The binder, a nanobody, covers a mostly helical surface of a bacterial type II toxin of the RelE/ParE family. This surface mixes aromatic, small nonpolar and charged side chains, and it borders a strand near the toxin's N-terminus.

Target sequence: MSYTIVYYSEAVQEEIRALPATLLARYFCLTDRMEEYGANLGYPHTEAFGDGLFELRLKGVEGIARVFYCTLVGKRIVMLHGFVKKSPKTPPKERRIAEARMKEIKNANSR

Starting nanobody: DVQLQASGGGSVQAGGSLRLSCVASQNIFGLFYAGWYRQVPGSQRERVALIVKGVAYYAGSVEGRFTISRDNAKNSIYLQMNNLKPEDSAVYYCRAFFPTGYWGQGTQVTVSS

Modelled complex:
């Protein structure tokens, strides 16, 4: 209970709520661990990209999904972008969305 | 904000049954994202059961013995616990998700051998 999961926007919440049931259940399993242990759960659950950007890896019977997130001061973990994966490699567009949102949230919180 | 109240705990002999209830002060269980957790003193909180989009998921240690259900009319979720074992003894908590999780007060379950 040391860390808090927050969402960049209501739209991001809807993105994550739209995930298939098994992937969403896995999401809750992993965010429970993040609340206790922090943003970096390690392989195979998370990947760190530097600059505080992370990717949550979801795998289940319905397929594969990813959720990008970042860390903020005050033990906050901000969910930035969730999507169902359609190819082996994450399209650069998805990462660019997450990076833009991270920049916005960090700028808002530095002021 | 949202108030969650868990109840139905108590003492029971091994092999017995209990039914836990969790009532919300607002209709948050109609959002289909809720669960039951348990904690033994000195240990981390363990997720026992989860209901997501009407589908139930269980910890391996309780699968086949526990059943989570929801009653939207009563703004409640339940945990039916059958064939209880001493290792099921813990404080049980209910939780709702989104936008940020809400936790209920715990209810003690004690299973004697």
């Amino acid at each position: 209970m040391s860390y808090t999961i927050v969402y960049y926007s209501e739209a991001v919440q809807e993105e994550i709520r739209a995930l298939p049931a098994t992937l969403l259940a896995r999401y809750f399993c992993l965010t429970d661990r993040m609340e206790e242990y922090g943003a970096n759960l390690g392989y195979p659950h998370t990947e760190a990209f530097g600059d505080g950007l992370f990717e949550l890896r979801l795998k289940g019977v319905e397929g594969i999904a990813r959720v990008f997130y970042c860390t903020l001061v005050g033990k906050r973990i901000v969910m930035l972008h969730g999507f169902v994966k359609k190819s082996p490699k994450t399209p650069p567009k998805e990462r660019r969305i997450a990076e833009a949102r991270m920049k916005e949230i960090k700028n808002a919180n530095s002021r | 904000d949202v108030q969650l109240q868990a109840s139905g705990g108590g003492s029971v002999q091994a092999g017995g049954s209990l039914r836990l209830s969790c009532v919300a002060s607002q209709n948050i269980f109609g959002l289909f994202y809720a669960g039951w957790y348990r904690q033994v003193p000195g240990s981390q909180r363990e997720r026992v059961a989860l209901i997501v989009k009407g589908v139930a998921y269980y910890a391996g240690s309780v699968e086949g013995r526990f059943t989570i259900s929801r009653d939207n009319a009563k703004n409640s979720i339940y945990l039916q616990m059958n064939n209880l074992k001493p290792e099921d003894s813990a404080v049980y908590y209910c939780r709702a998700f989104f936008p940020t999780g809400y936790w209920g007060q715990g209810t003690q379950v004690t299973v004697s051998s």

All structures and effects described here are computer predictions, not measurements. Residues are numbered sequentially along each chain, not by an antibody scheme. Every substitution is in the binder, and each trial is compared with the parent sequence, the best design up to that point.

## Trial 1: CDR2 and CDR3

Q: What do Y57F in CDR2 and P99W and T100H in CDR3 do together?

A: They are predicted to weaken binding, and the variant cannot be placed reliably. In the parent, Y57 hydrogen-bonds to target A21 and T22, while P99 and T100 only graze the target. Phenylalanine lacks the hydroxyl for those bonds, but the bulkier CDR3 residues could also be responsible.

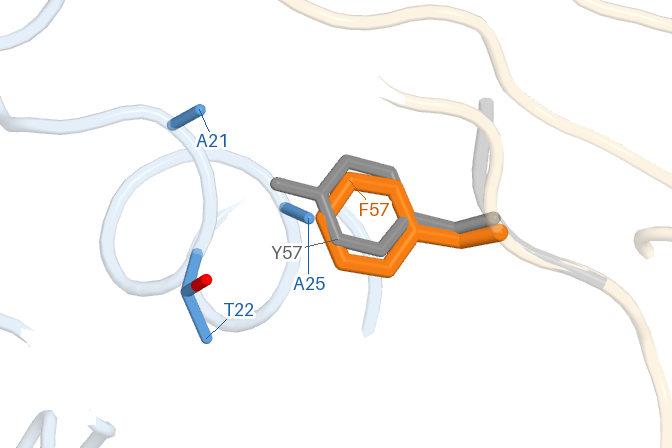
Y57F near target A21, T22 and A25, with the old side chain gray, the new one orange and target residues blue. Dashes in these pictures mark polar contacts in a single prediction; the text counts only contacts that most of the models share.

## Trial 2: Position 52

Q: How does V52Y in CDR2 fare?

A: It is expected to hurt badly. V52 rests against target L24, A25 and F28, and with tyrosine no dependable complex emerges. A large ring probably cannot fit where the compact valine sits.

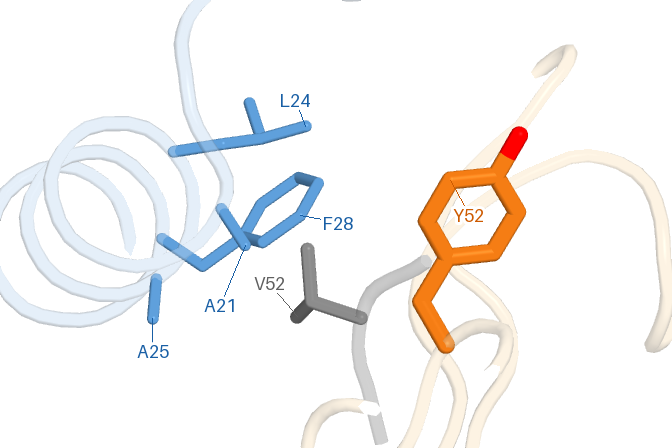
V52Y, laid onto the earlier design's pose, beside target A21, L24, A25 and F28.

## Trial 3: Positions 52, 55 and 98

Q: What if V52Y is joined by V55I in CDR2 and F98Y in CDR3?

A: Predicted binding is again far weaker, and the placement is uncertain. The parent's V55 skims target A21, and its F98 lies against target Y7, Q13, R17 and F28. Since V52Y is damaging alone, this says little about its companions.

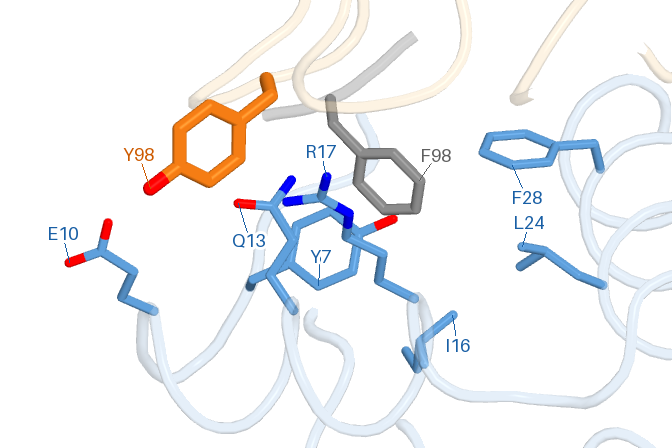
F98Y among target Y7, E10, Q13, R17 and F28.

## Trial 4: Position 55

Q: What follows from V55K in CDR2?

A: This substitution is predicted to strengthen binding. Where valine only brushed target A21, lysine packs against it, and binder V52 now reaches A21 too. Lysine's long hydrocarbon stem may supply the reach while its charge stays in water. V55K enters the parent sequence.

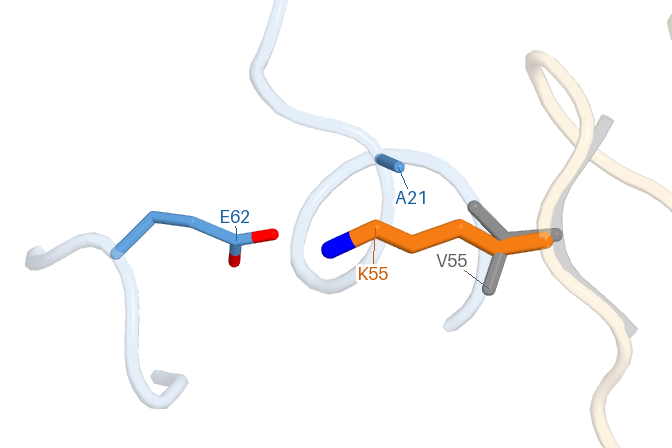
V55K with target A21 and E62.

## Trial 5: Positions 50, 57 and 98

Q: What is the effect of L50M and Y57M in CDR2 with F98L in CDR3?

A: The set is expected to hurt. M50 adds target F28 to leucine's contact with A25. However, M57 loses tyrosine's hydrogen bonds to target A21 and T22, and L98 only grazes target Q13 and R17, where phenylalanine packed against Y7, R17 and F28. The losses plausibly outweigh the gain.

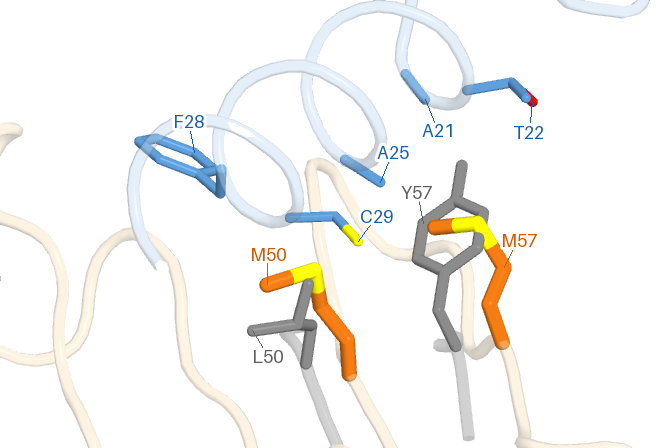
Y57M and L50M near target A21, T22, A25, F28 and C29.

## Trial 6: All three CDRs

Q: How do F29L in CDR1, Y57F in CDR2 and F98L in CDR3 combine?

A: A large loss of binding is predicted, with no trustworthy pose. The parent's F29 and F98 both lean on target R17, and aromatic rings suit arginine's flat, charged end. Removing both rings and the Y57 hydroxyl may strip away too much, though the effects cannot be separated.

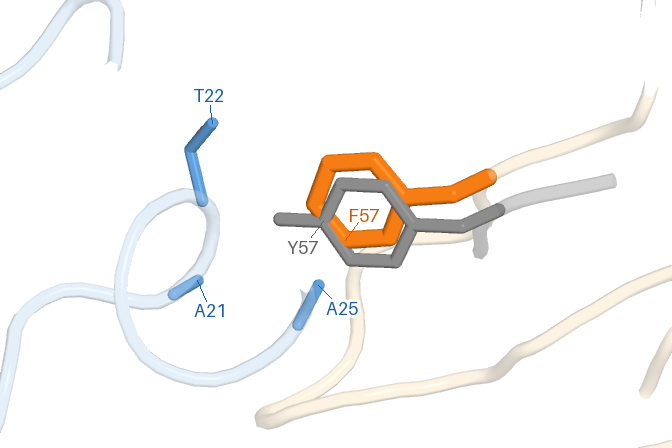
Y57F beside target A21, T22 and A25.

## Trial 7: Position 99

Q: What does P99L in CDR3 do alone?

A: It is predicted to weaken binding sharply. Proline lightly touches target Y7 and Q13, whereas leucine packs against Q13. These contacts do not explain the drop, although removing proline's rigid ring may change the loop's preferred shape. The parent sequence still differs from the start only by V55K.

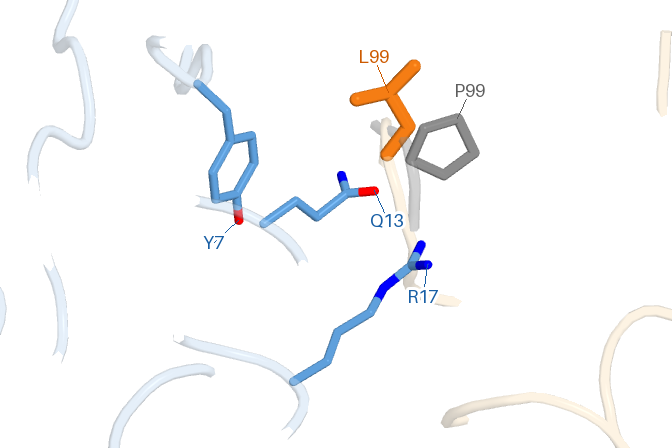
P99L near target Y7, Q13 and R17.

## Trial 8: Positions 31, 98 and 99

Q: What happens when P99L comes with F98Y, also in CDR3, and L31G in CDR1?

A: Together they are expected to help, and all three are carried forward. Y98 leaves phenylalanine's contacts behind and hydrogen-bonds to target E10. L99 forms a backbone-to-backbone hydrogen bond with target Y7, which proline, lacking an amide hydrogen, could not donate. It also bonds to target Q13 and packs against S9 and E10.

G31 grazes target R17, whereas L31 had no steady contact. Binder F32 gains target Y7, Q13 and I16, while binder Y33 gives up R17 and L24. The loops appear to settle differently, so leucine's value at 99 evidently depends on one or both accompanying substitutions.

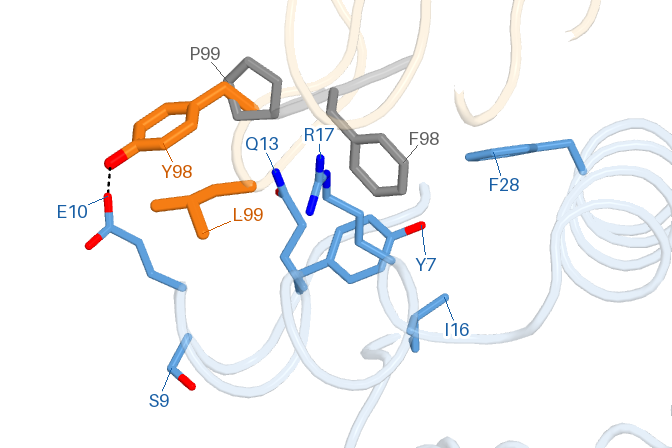
F98Y and P99L with target Y7, S9, E10, Q13 and R17.

## Trial 9: Position 33

Q: What comes of Y33M in CDR1?

A: Binding is predicted to be much weaker. Methionine still touches target F28, as tyrosine did, but other contacts disappear: binder R47 with the backbone of target F28, Y98 packing on target E10, and L99 on target S9. The rigid ring may brace the surrounding interface in a way a flexible chain cannot.

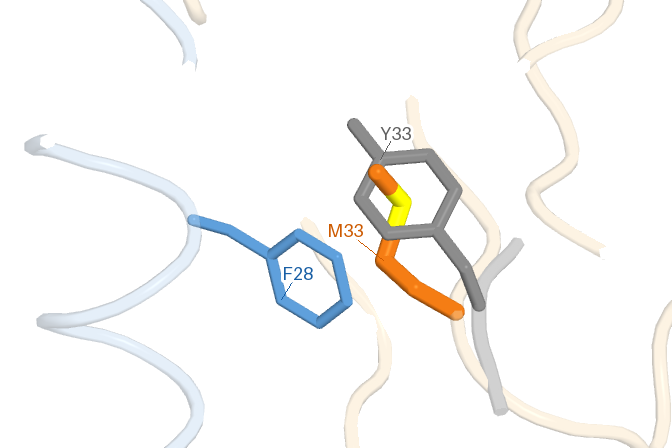
Y33M against target F28.

## Trial 10: Positions 32, 33 and 101

Q: And if Y33M is combined with F32L in CDR1 and G101S in CDR3?

A: This combination is expected to hurt greatly. L32 keeps most of phenylalanine's partners, exchanging target I16 for L24, and S101 skims target I5 as glycine did. M33 stays on target F28, but binder R47 and L50 lose contact with that residue. Y33M could account for the result, given its effect alone.

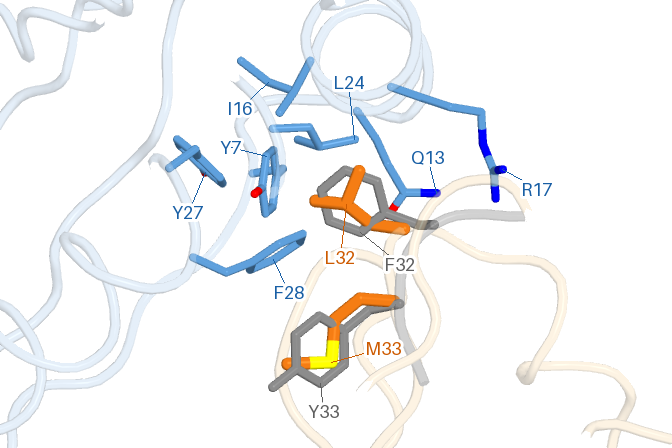
F32L and Y33M near target Y7, Q13, I16, R17, L24 and F28.

## Trial 11: Positions 53, 55 and 98

Q: Where do K53M and K55F in CDR2, plus Y98S in CDR3, lead?

A: They are predicted to weaken binding severely, leaving the pose unresolved. The parent's K53 hydrogen-bonds to the backbone of target R17, A18 and L19, at a helix end where exposed carbonyls suit a positive charge. Methionine's side chain cannot do this, and serine is probably too short to replace Y98 at target E10. K55 only brushes target A21 here. No single cause is isolated.

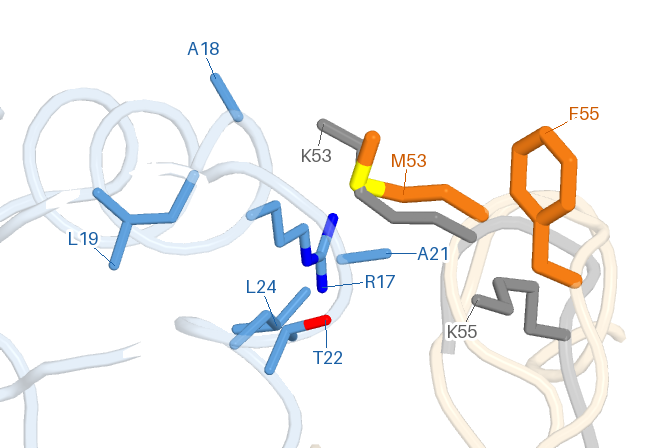
K53M and K55F near target R17, A18, L19, A21 and L24.

## Trial 12: Positions 50, 57 and 101

Q: What is the result of L50F and Y57L in CDR2 with G101V in CDR3?

A: A steep fall in binding is expected, and no convincing pose appears. In the parent, L50 lies against target F28, Y57 against A25, and G101 just beside I5. Added bulk at 50 or 101 could crowd the interface, or the missing tyrosine could matter.

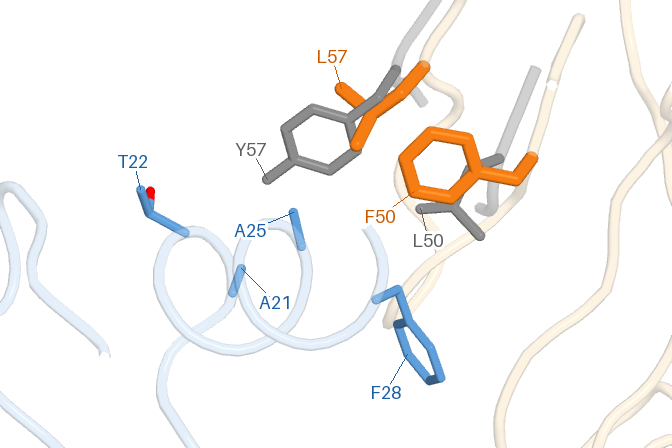
Y57L and L50F near target A21, T22, A25 and F28.

## Trial 13: Positions 98 to 100

Q: How does the binder respond to Y98F, L99D and T100I in CDR3?

A: Predicted binding weakens greatly, and the arrangement becomes uncertain. Y98F removes the hydroxyl suited to target E10, L99D brings a negative charge near that same glutamate, and T100I replaces a polar residue that hydrogen-bonds to the backbone of target I5. Any of these might contribute.

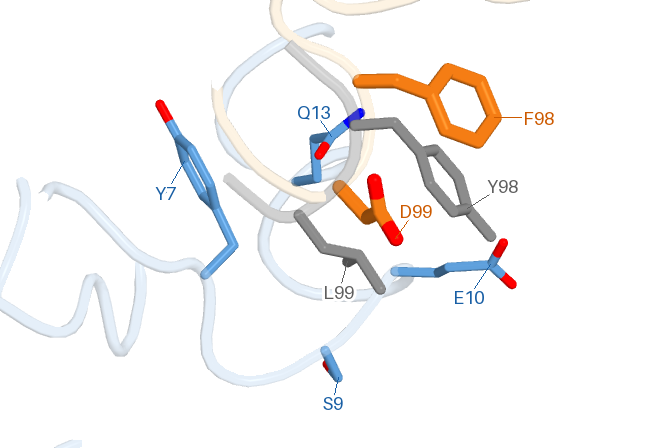
L99D and Y98F, laid onto the earlier design's pose, beside target Y7, S9, E10 and Q13.

## Trial 14: Positions 32, 97 and 101

Q: What do F32L in CDR1 and F97I and G101S in CDR3 bring?

A: The trio is expected to help and joins the parent sequence. L32 retains target Y7, Q13, R17 and F28 but loses I16. I97 packs against both target Y7 and F28, where F97 reached only Y7, and S101 grazes target E35 as well as I5. Smaller branched side chains may nest better between the target's rings. Unlike trial 10, this variant keeps Y33 and adds I97, so no substitution earns sole credit.

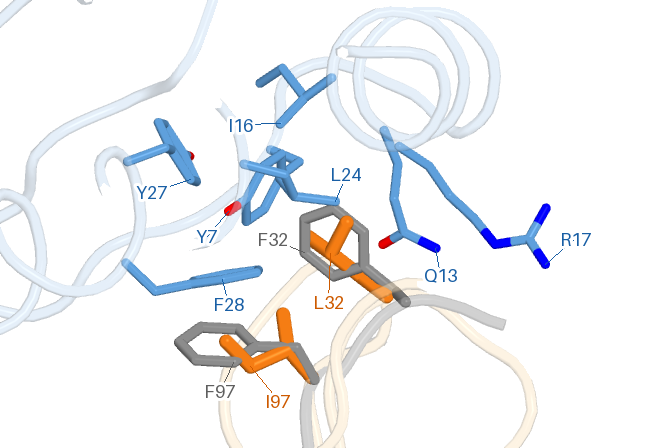
F32L and F97I among target Y7, Q13, I16, R17 and F28.

## Trial 15: Position 50

Q: What does L50E in CDR2 change?

A: It is predicted to strengthen binding and is kept. Leucine by now only skims target F28, and glutamate touches A25 and F28 just as lightly. Elsewhere, binder L32 regains target I16 and L99 packs against target Q13, while binder R47 loses its bond to the F28 backbone. The glutamate's own contacts do not explain the gain, which may be indirect.

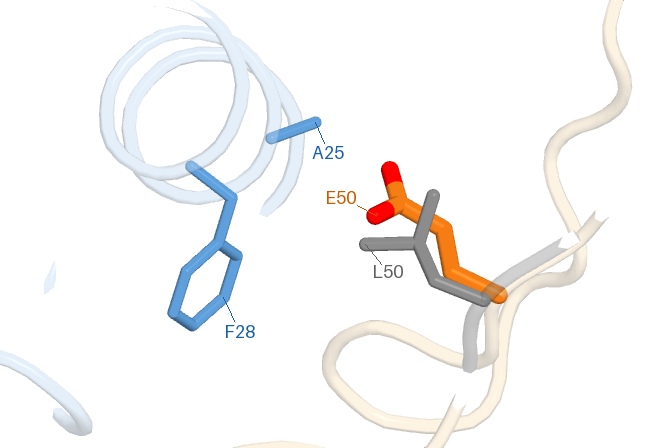
L50E beside target A25 and F28.

## Trial 16: Position 101

Q: What is the outcome of S101T in CDR3?

A: It is expected to hurt. Threonine hydrogen-bonds to target E35, which serine only grazed, and binder T100 gains target V6. Yet binder Q44 and R47 stop packing on target E36 and C29, respectively, and K53 loses its bond to target A18. The extra methyl may shift the binder, so that a local gain costs contacts elsewhere.

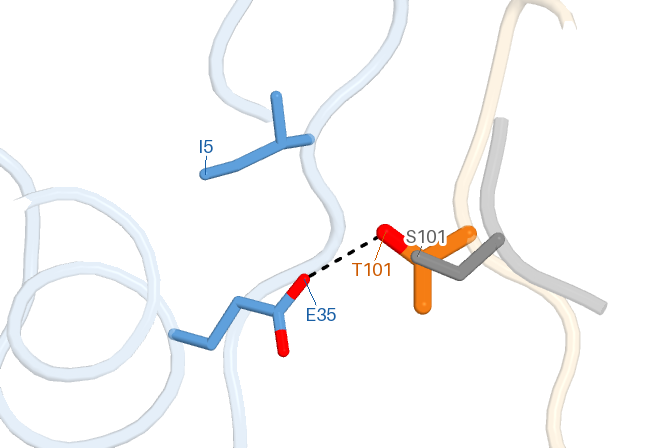
S101T with target I5 and E35.

## Trial 17: Position 32

Q: How does L32Y in CDR1 affect the design?

A: It is predicted to weaken binding markedly. Tyrosine hydrogen-bonds to target Y7 but gives up leucine's contact with I16, while binder I97 loses target Y7 and K53 loses its bond to target A18. Phenylalanine was accommodated here earlier, so the hydroxyl, or a ring alongside I97, may be the difficulty.

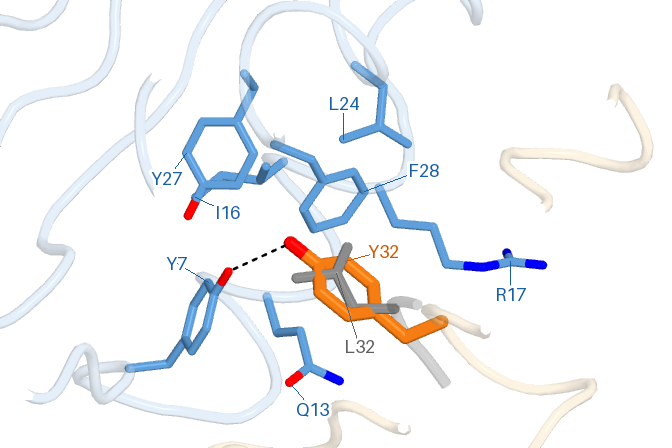
L32Y among target Y7, Q13, I16, R17 and F28.

## The resulting design

The best design comes from trial 15 and carries L31G, F32L, L50E, V55K, F97I, F98Y, P99L and G101S. It is predicted to bind far more strongly than the start, with a confidently modelled interface.

Final sequence: DVQLQASGGGSVQAGGSLRLSCVASQNIFGGLYAGWYRQVPGSQRERVAEIVKGKAYYAGSVEGRFTISRDNAKNSIYLQMNNLKPEDSAVYYCRAIYLTSYWGQGTQVTVSS

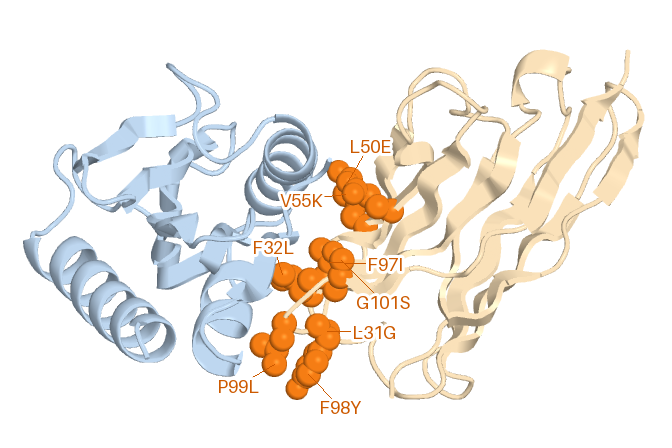
The whole final complex, with the target pale blue, the binder pale orange and side chains that differ from the start as orange spheres.

## What this target wants

The predictions favor a nonpolar center around target Y7, L24, A25 and F28, met by binder L32 and I97, an aromatic Y33 and a compact V52. Along the target's strand and the adjoining helix, they favor Y98 bonding to E10, L99 pairing with the Y7 backbone and T100 bonding to I5, in the company of G31.

At the edges, binder K53 supplies a positive group for the backbone of target R17 to L19, and Y57 covers target A25. Binder R47 and R95 form salt bridges with target D32, and R95 also with E35, while framework Y37 and Q44 hydrogen-bond to target D32 and E36, respectively. These last four binder positions were never varied. Lysine at 55 and glutamate at 50 are favored despite little direct contact.

The predictions argue against tyrosine at binder 32 or 52, methionine at 33, threonine at 101, and P99L on its own. Replacing K53 or Y57 also looks risky, although both were tested only in combinations. A new hydrogen bond is best judged by what happens to the rest of the interface.